Engineer: What is the target, and where is the site?

Analyst: It is a chaperone DnaJ C-terminal domain-containing protein from Pentapetalae, possibly just one domain of it. The site combines a helix rich in lysine and arginine with a neighbouring, largely nonpolar patch.

Engineer: The target sequence is: MPGTIMVSVLEFMDLPLSSSTFIRASLGKIEYQVNDKGNLSFPLTSLRDDLIFQILDSEGNEISHTGVQIKLILEKGVLEDNFPLGGGHLRLKLQFILSDEERDRIRSLRQSALKKKHDELLSSSRE

The starting minibinder, 63 residues long, is: SEDEDFDFEIKEKDGKTEITVTINGNTITFTFDDKTKKLTSIDASSNDESAIITAYAFVISLQ

Computed backbone of the complex, before any changes:
Amino acid sequence: MPGTIMVSVLEFMDLPLSSSTFIRASLGKIEYQVNDKGNLSFPLTSLRDDLIFQILDSEGNEISHTGVQIKLILEKGVLEDNFPLGGGHLRLKLQFILSDEERDRIRSLRQSALKKKHDELLSSSRE
Amino acid sequence: SEDEDFDFEIKEKDGKTEITVTINGNTITFTFDDKTKKLTSIDASSNDESAIITAYAFVISLQ
């Protein structure tokens, strides 16, 4: 797994929440109940999934939802904005966090690839 | 040696930078706007999600 999507829930604004409603954050098979501001971490396993926030009633029925494409998060690098939900907004900061293991693997791939290109340039210039 | 087939190319033209990664038979091209430094498109030869995510992680490591 090369990394995670870090989700920082920064603000709740004008949401229709009560003791009988709650917010769910999901990406693929991973779900969190969002009770307060804070950080959520999702393993990144597919670019085709959307990060989904829902307001649900006590029976699990959806009142409202908003979605963010994973591709957009990757293209922006860091995405901080207000996202409409239930007539109000969530303020979120979304980013991709590279794992230490993948960082080391990529460093090795980069070194090998750069050496290959250097050797190719030297061979070409001798002609 | 290498555990997987890997190469990359960088091309700059018309205010854009294209970084093309080849990994295990997958070709993924990332396009950046030189003025804003933001990624504007990802074009992949296949639906190998693991390869695309690894290629993206490599590309951001160049930044």

How do they meet?

Analyst: All structures and outcomes here are computed predictions, not measurements. The binder's first strand lies along the target helix, with F6 and F8 against the target's L109, A113 and L114, and acidic side chains paired with R105, K116 and K117. The binder's helix covers the target's L47, L74, F96 and I106. Each round makes replacements in the incumbent, the best binder so far.

Engineer: Do F8→L and I23→E cost us anything in binding?

Analyst: Yes, predicted binding falls. Binder F8 rests against the target's A113, L114 and K117, while I23, in the second strand, only grazes R105. The variant has no reliable placement, so its contacts are unknown. Losing the broad ring or charging a nonpolar strand position could each be responsible.

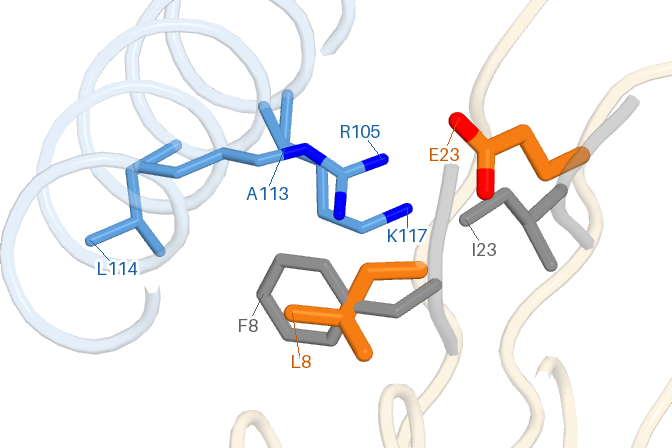
F8→L and I23→E laid onto the earlier pose near R105, A113, L114 and K117, with old side chains gray, new ones orange and target residues blue. Throughout, dashed lines are the polar contacts of just the one model drawn; some don't hold up in repeat predictions, and the text doesn't count them.

Engineer: Are E4→Y and D7→E harmful or helpful?

Analyst: Harmful, the prediction says. Binder E4, in a loop, forms a salt bridge with the target's R105, and D7 pairs with K116 and K117. Tyrosine removes a charge suited to this basic helix, and glutamate lengthens another, but the variant's placement is too uncertain to show which matters.

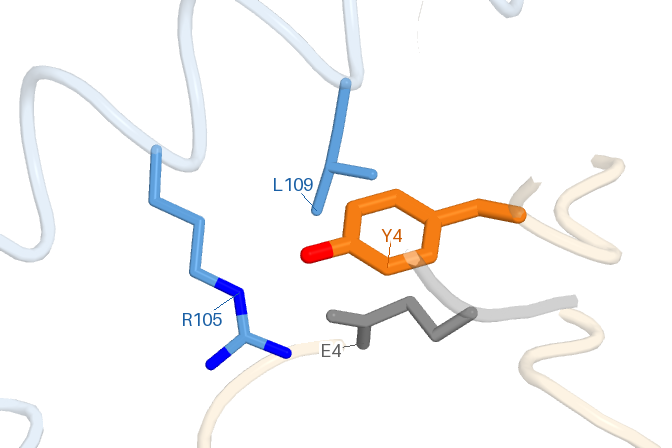
E4→Y beside the target's R105 and L109.

Engineer: Would the F6→L, I23→L variant bind less well than the incumbent?

Analyst: No, it is expected to bind better, and it becomes the incumbent. Binder L6 keeps phenylalanine's contact with the target's L109, gives up A113 and adds a backbone hydrogen bond to K116. L23 now also reaches L109, and binder D5 gains a salt bridge to K116. The leucines may together seat the strand more snugly.

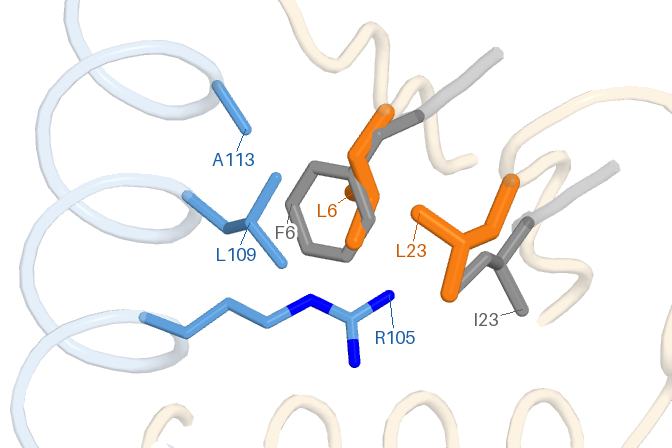
F6→L and I23→L near the target's R105, L109 and A113.

Engineer: Is there a cost to D5→E with S61→T?

Analyst: Yes, modelled binding drops. Position 5 trades its salt bridge with the target's K116 for a glancing contact, and binder L6 loses its backbone bond to that lysine. In the binder's helix, serine barely reaches the target's R110, and threonine only brushes it and I106. A loosened strand is one possible explanation.

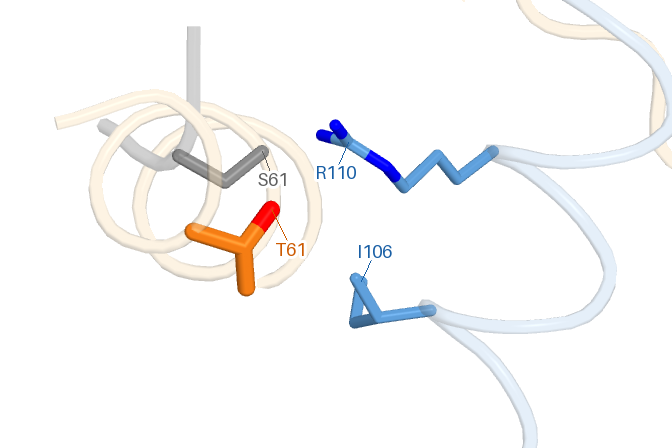
S61→T beside the target's I106 and R110.

Engineer: Do E4→P and S61→T harm or help?

Analyst: They appear to harm predicted binding. Proline touches the target's L109 but cannot replace glutamate's salt bridge to R105. T61 gains a backbone hydrogen bond to R110, while binder T54 loses its bonds to E102 and R105. The lost polar contacts may outweigh the gains.

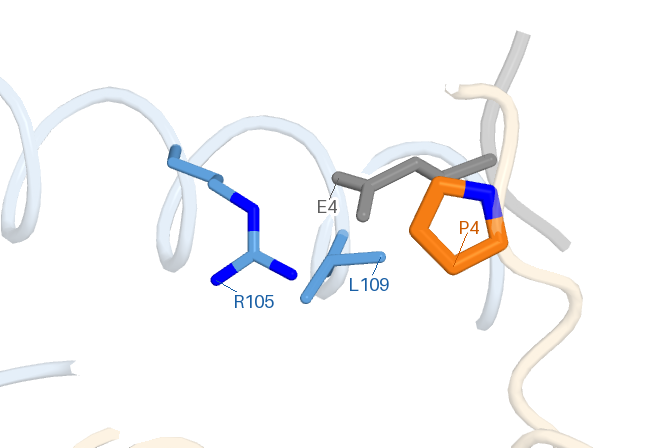
E4→P near the target's R105 and L109.

Engineer: Would E4→N with K38→E bind less well?

Analyst: Yes, less well by prediction. Neutral asparagine loses E4's hold on the target's R105. Binder loop residue K38 barely meets the target's E75, glutamate there makes no lasting contact, and the binder shifts. Every replacement of E4 has accompanied a loss, which suggests its charge matters, though none is tested alone.

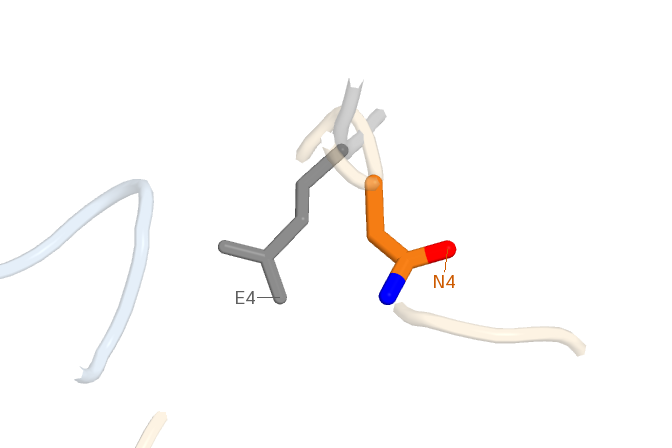
E4→N, with the old binder laid onto the new pose and no target residue close enough to draw.

Engineer: Do D5→E and A57→L cost any binding?

Analyst: No, they bring a large predicted gain and give us a new incumbent. Binder A57, in the helix, touches only the target's I106; leucine also reaches L74 and F96, apparently filling nonpolar space that alanine leaves empty. E5 both lies against K116 and keeps the salt bridge. Binder L6 picks up A113, and S61 hydrogen-bonds to R110. Since D5→E also appears in a losing pair, leucine is the likelier contributor, but that is an inference.

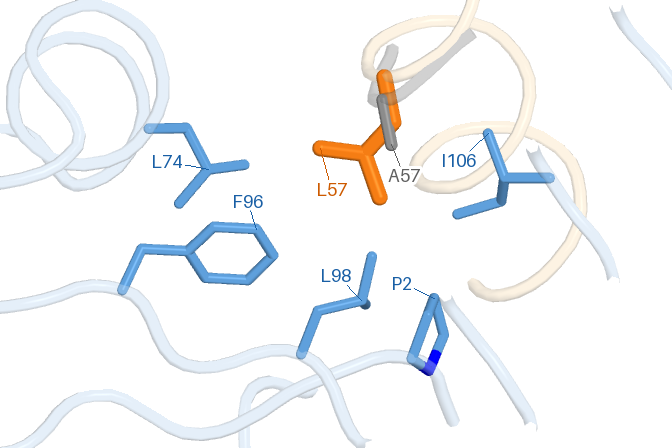
A57→L among the target's P2, L74, F96, L98 and I106.

Engineer: Are I52→A and L57→E harmful or helpful?

Analyst: Very harmful, according to the prediction. Binder E57 loses the target's L74 and sits against F96, L98 and I106, where a carboxylate would shed water without finding a positive partner. That probably matters more than shortening I52, which only skims the target's L47 and R48.

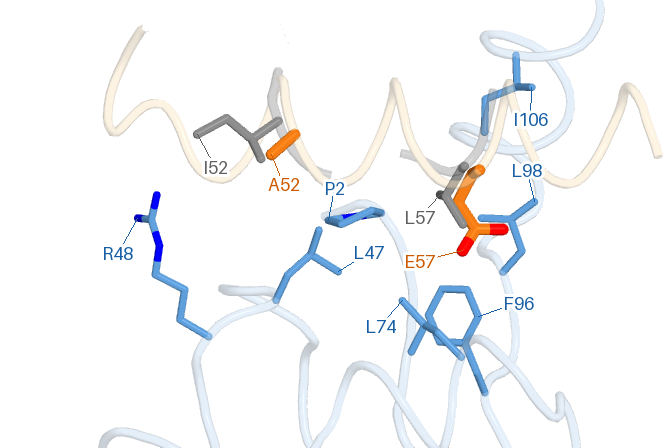
L57→E and I52→A near the target's L47, R48, L74, F96, L98 and I106.

Engineer: Would the E5→D, L57→W variant bind less well?

Analyst: Yes, far less well in the prediction. Binder D5 keeps the salt bridge to the target's K116 but no longer lies against it. W57 touches the same L74, F96 and I106 as leucine, while binder S61 loses its bond to R110. The contacts hardly explain so large a drop; perhaps the rigid indole is too bulky.

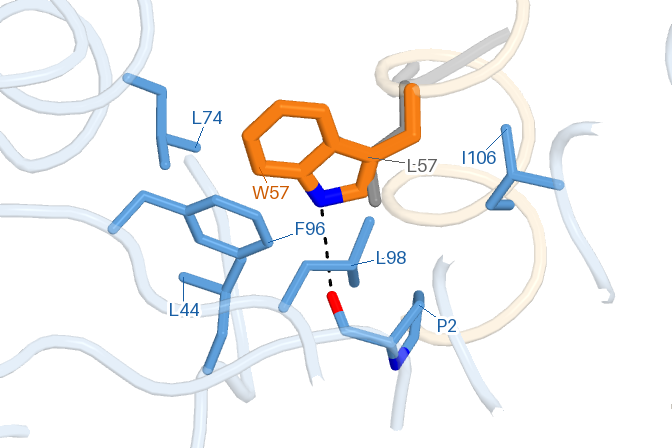
L57→W among the target's L44, L74, F96, L98 and I106.

Engineer: Do we pay anything for I53→S and F58→H?

Analyst: Yes, a great deal of predicted binding is lost. Binder I53 nestles against the target's P2, L44 and L47, and F58 against R110 and A113. The variant docks differently, with serine just grazing L98 and I106 and histidine meeting K71. Making both helix positions more polar probably removes the packing that holds the original arrangement.

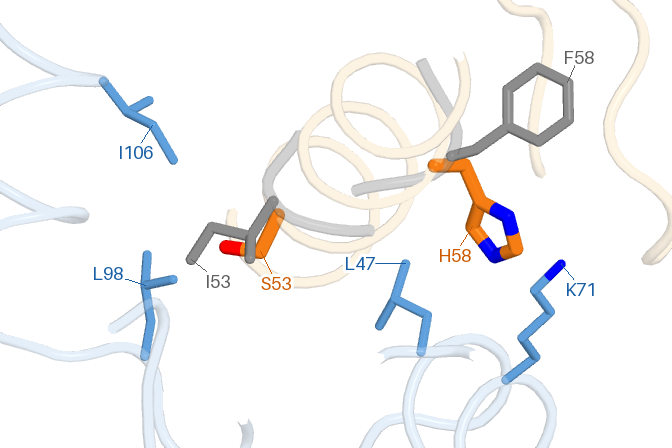
I53→S and F58→H, with the old binder laid onto the new pose, near the target's L47, K71, L98 and I106.

Engineer: What about I60→V and S61→A, harmful or helpful?

Analyst: Harmful, on the computed evidence. Binder I60 lightly touches the target's L74 and E75, and S61 hydrogen-bonds to R110. Neither smaller residue keeps a stable contact, and the binder shifts. Alanine has no hydroxyl to offer arginine, which may loosen this end of the helix.

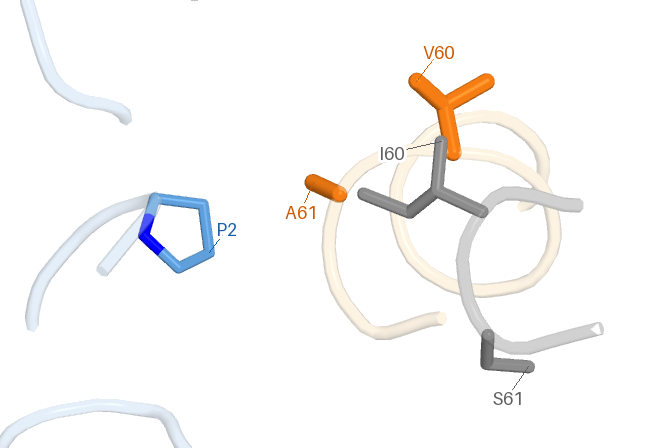
S61→A and I60→V, with the old binder laid onto the new pose, and the target's P2.

Engineer: Would F30→E with I60→T bind less well than the incumbent?

Analyst: Yes, it is predicted to. Binder F30, in the third strand, just reaches the target's L47, and I60 skims L74 and E75; their polar substitutes lose even that. Binder L57 also loses L74, and L6 loses A113. These peripheral nonpolar residues may support the binder's own fold and so position others.

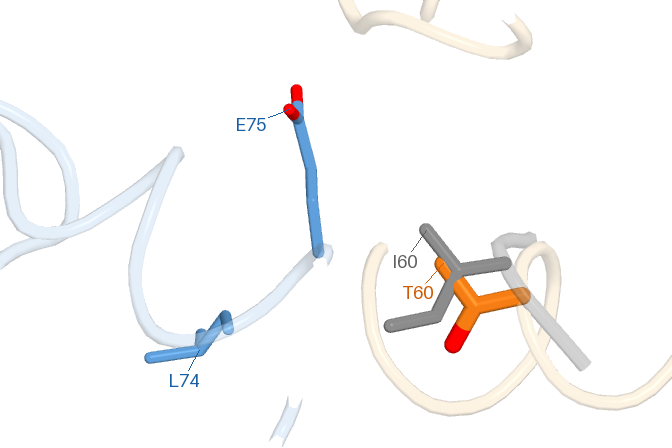
I60→T near the target's L74 and E75.

Engineer: Do E9→D and Y56→F cost us anything?

Analyst: No cost; predicted binding holds about level, and the incumbent stays. The shorter D9 loses the salt bridge to the target's K117. F56 lacks tyrosine's hydrogen bond to E75, but still covers L47 and L74 and also leans on K71 and E75. Either both changes are tolerated or their effects cancel.

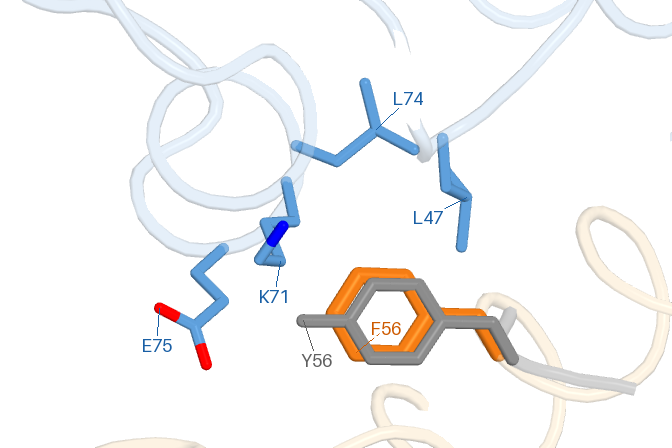
Y56→F among the target's L47, K71, L74 and E75.

Engineer: Are E49→D and S50→R harmful or helpful?

Analyst: Helpful, the prediction suggests, so this variant is the new incumbent. Early in the binder's helix, S50 barely reaches the target's M1 and P2. Arginine extends to a salt bridge with E102 and lies along R105, despite their like charges. D49 gives up glutamate's salt bridge to R48 and hydrogen bond to S46, settling against T45 and S46. The new charge pair may drive the gain, though the replacements are not separated.

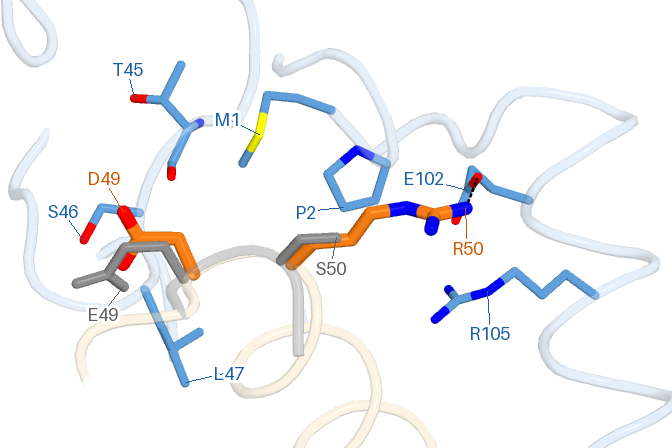
E49→D and S50→R near the target's T45, S46, E102 and R105.

Engineer: Would the K38→R, S61→T variant bind less well?

Analyst: Yes, the expectation is weaker binding. Binder R38 forms a salt bridge with the target's E75, where lysine has no stable contact. However, T61 loses serine's hydrogen bond to R110, and binder L6 comes away from A113. Every pair containing S61→T has fared worse, so a branched side chain may fit poorly here.

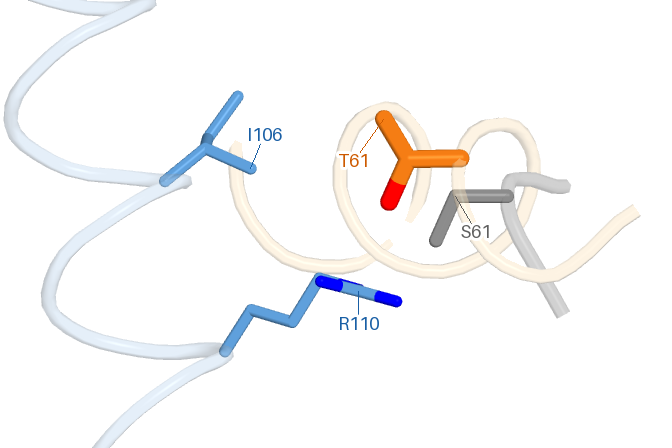
S61→T next to the target's I106 and R110.

Engineer: Do T54→V and I60→L cost any binding?

Analyst: Yes, computed binding declines. Binder V54 swaps threonine's hydrogen bond to the target's R105 for contact with I106, and L60 presses more fully on L74 and E75. Meanwhile binder L23 loses L109, and R50 no longer lies along R105. The added nonpolar contact seems not to repay the lost hydroxyl and disturbed packing.

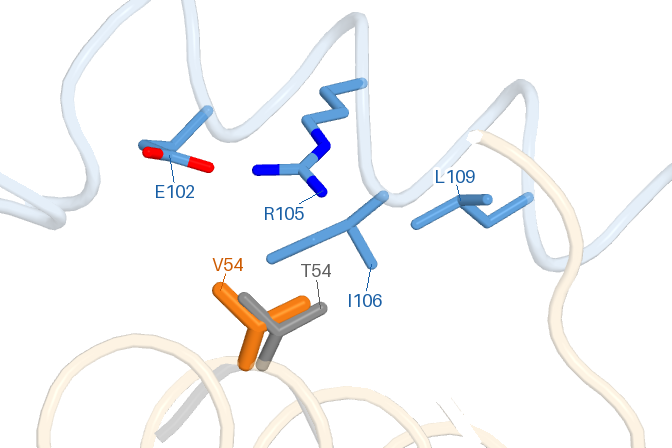
T54→V among the target's E102, R105, I106 and L109.

Engineer: Are L6→Q and I53→W harmful or helpful?

Analyst: Severely harmful, by prediction. Binder L6 sits on the target's L109 and A113, and I53 fits among P2, L44, S46 and L47. The variant has no dependable placement, so any cause is a guess: glutamine may be too polar for its spot, and tryptophan too large for its own.

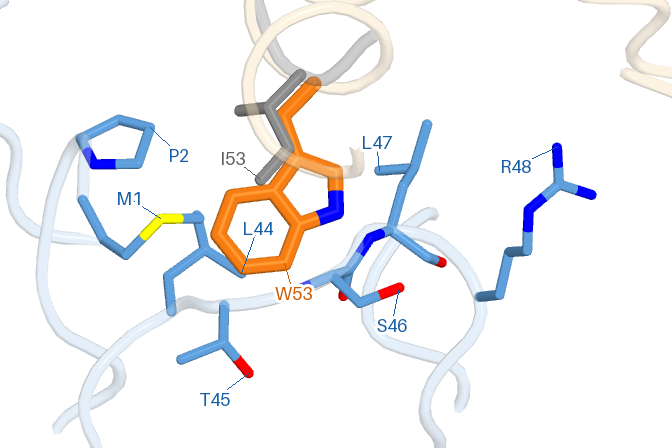
I53→W laid onto the earlier pose, near the target's P2, L44, S46 and L47.

Engineer: Which design is best overall?

Analyst: The one carrying D5→E, F6→L, I23→L, E49→D, S50→R and A57→L. It is predicted to bind far better than the start, with a confidently modelled interface.

Its sequence is: SEDEELDFEIKEKDGKTEITVTLNGNTITFTFDDKTKKLTSIDASSNDDRAIITAYLFVISLQ

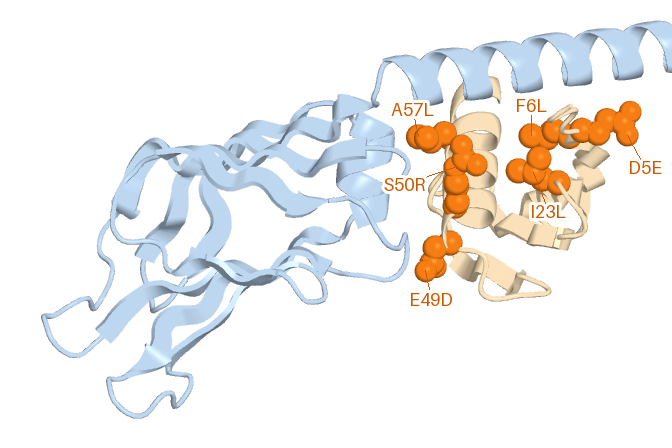
The final complex, with the target pale blue, the binder pale orange and side chains that differ from the start as orange spheres.

Engineer: So what does this target want from a binder?

Analyst: The predictions favor medium-sized aliphatic side chains on the nonpolar patch: binder L57 against the target's L74, F96 and I106, and I53 against P2, L44 and L47. Binder position 56 accepts tyrosine or, apparently, phenylalanine. Along the target helix, they favor binder L6 and L23 on L109, with F8 and F58 flanking A113.

Around that packing, they favor acids at binder positions 4, 5 and 7 facing the target's R105 and K116, arginine at 50 reaching E102, and small hydroxyl side chains, T54 and S61, for R105 and R110.

They disfavor charge or tryptophan at 57, serine or tryptophan at 53, removing the acid at 4, threonine at 61, and polar residues at supporting nonpolar positions. Since every replacement comes paired with another, these preferences for single positions remain inferences.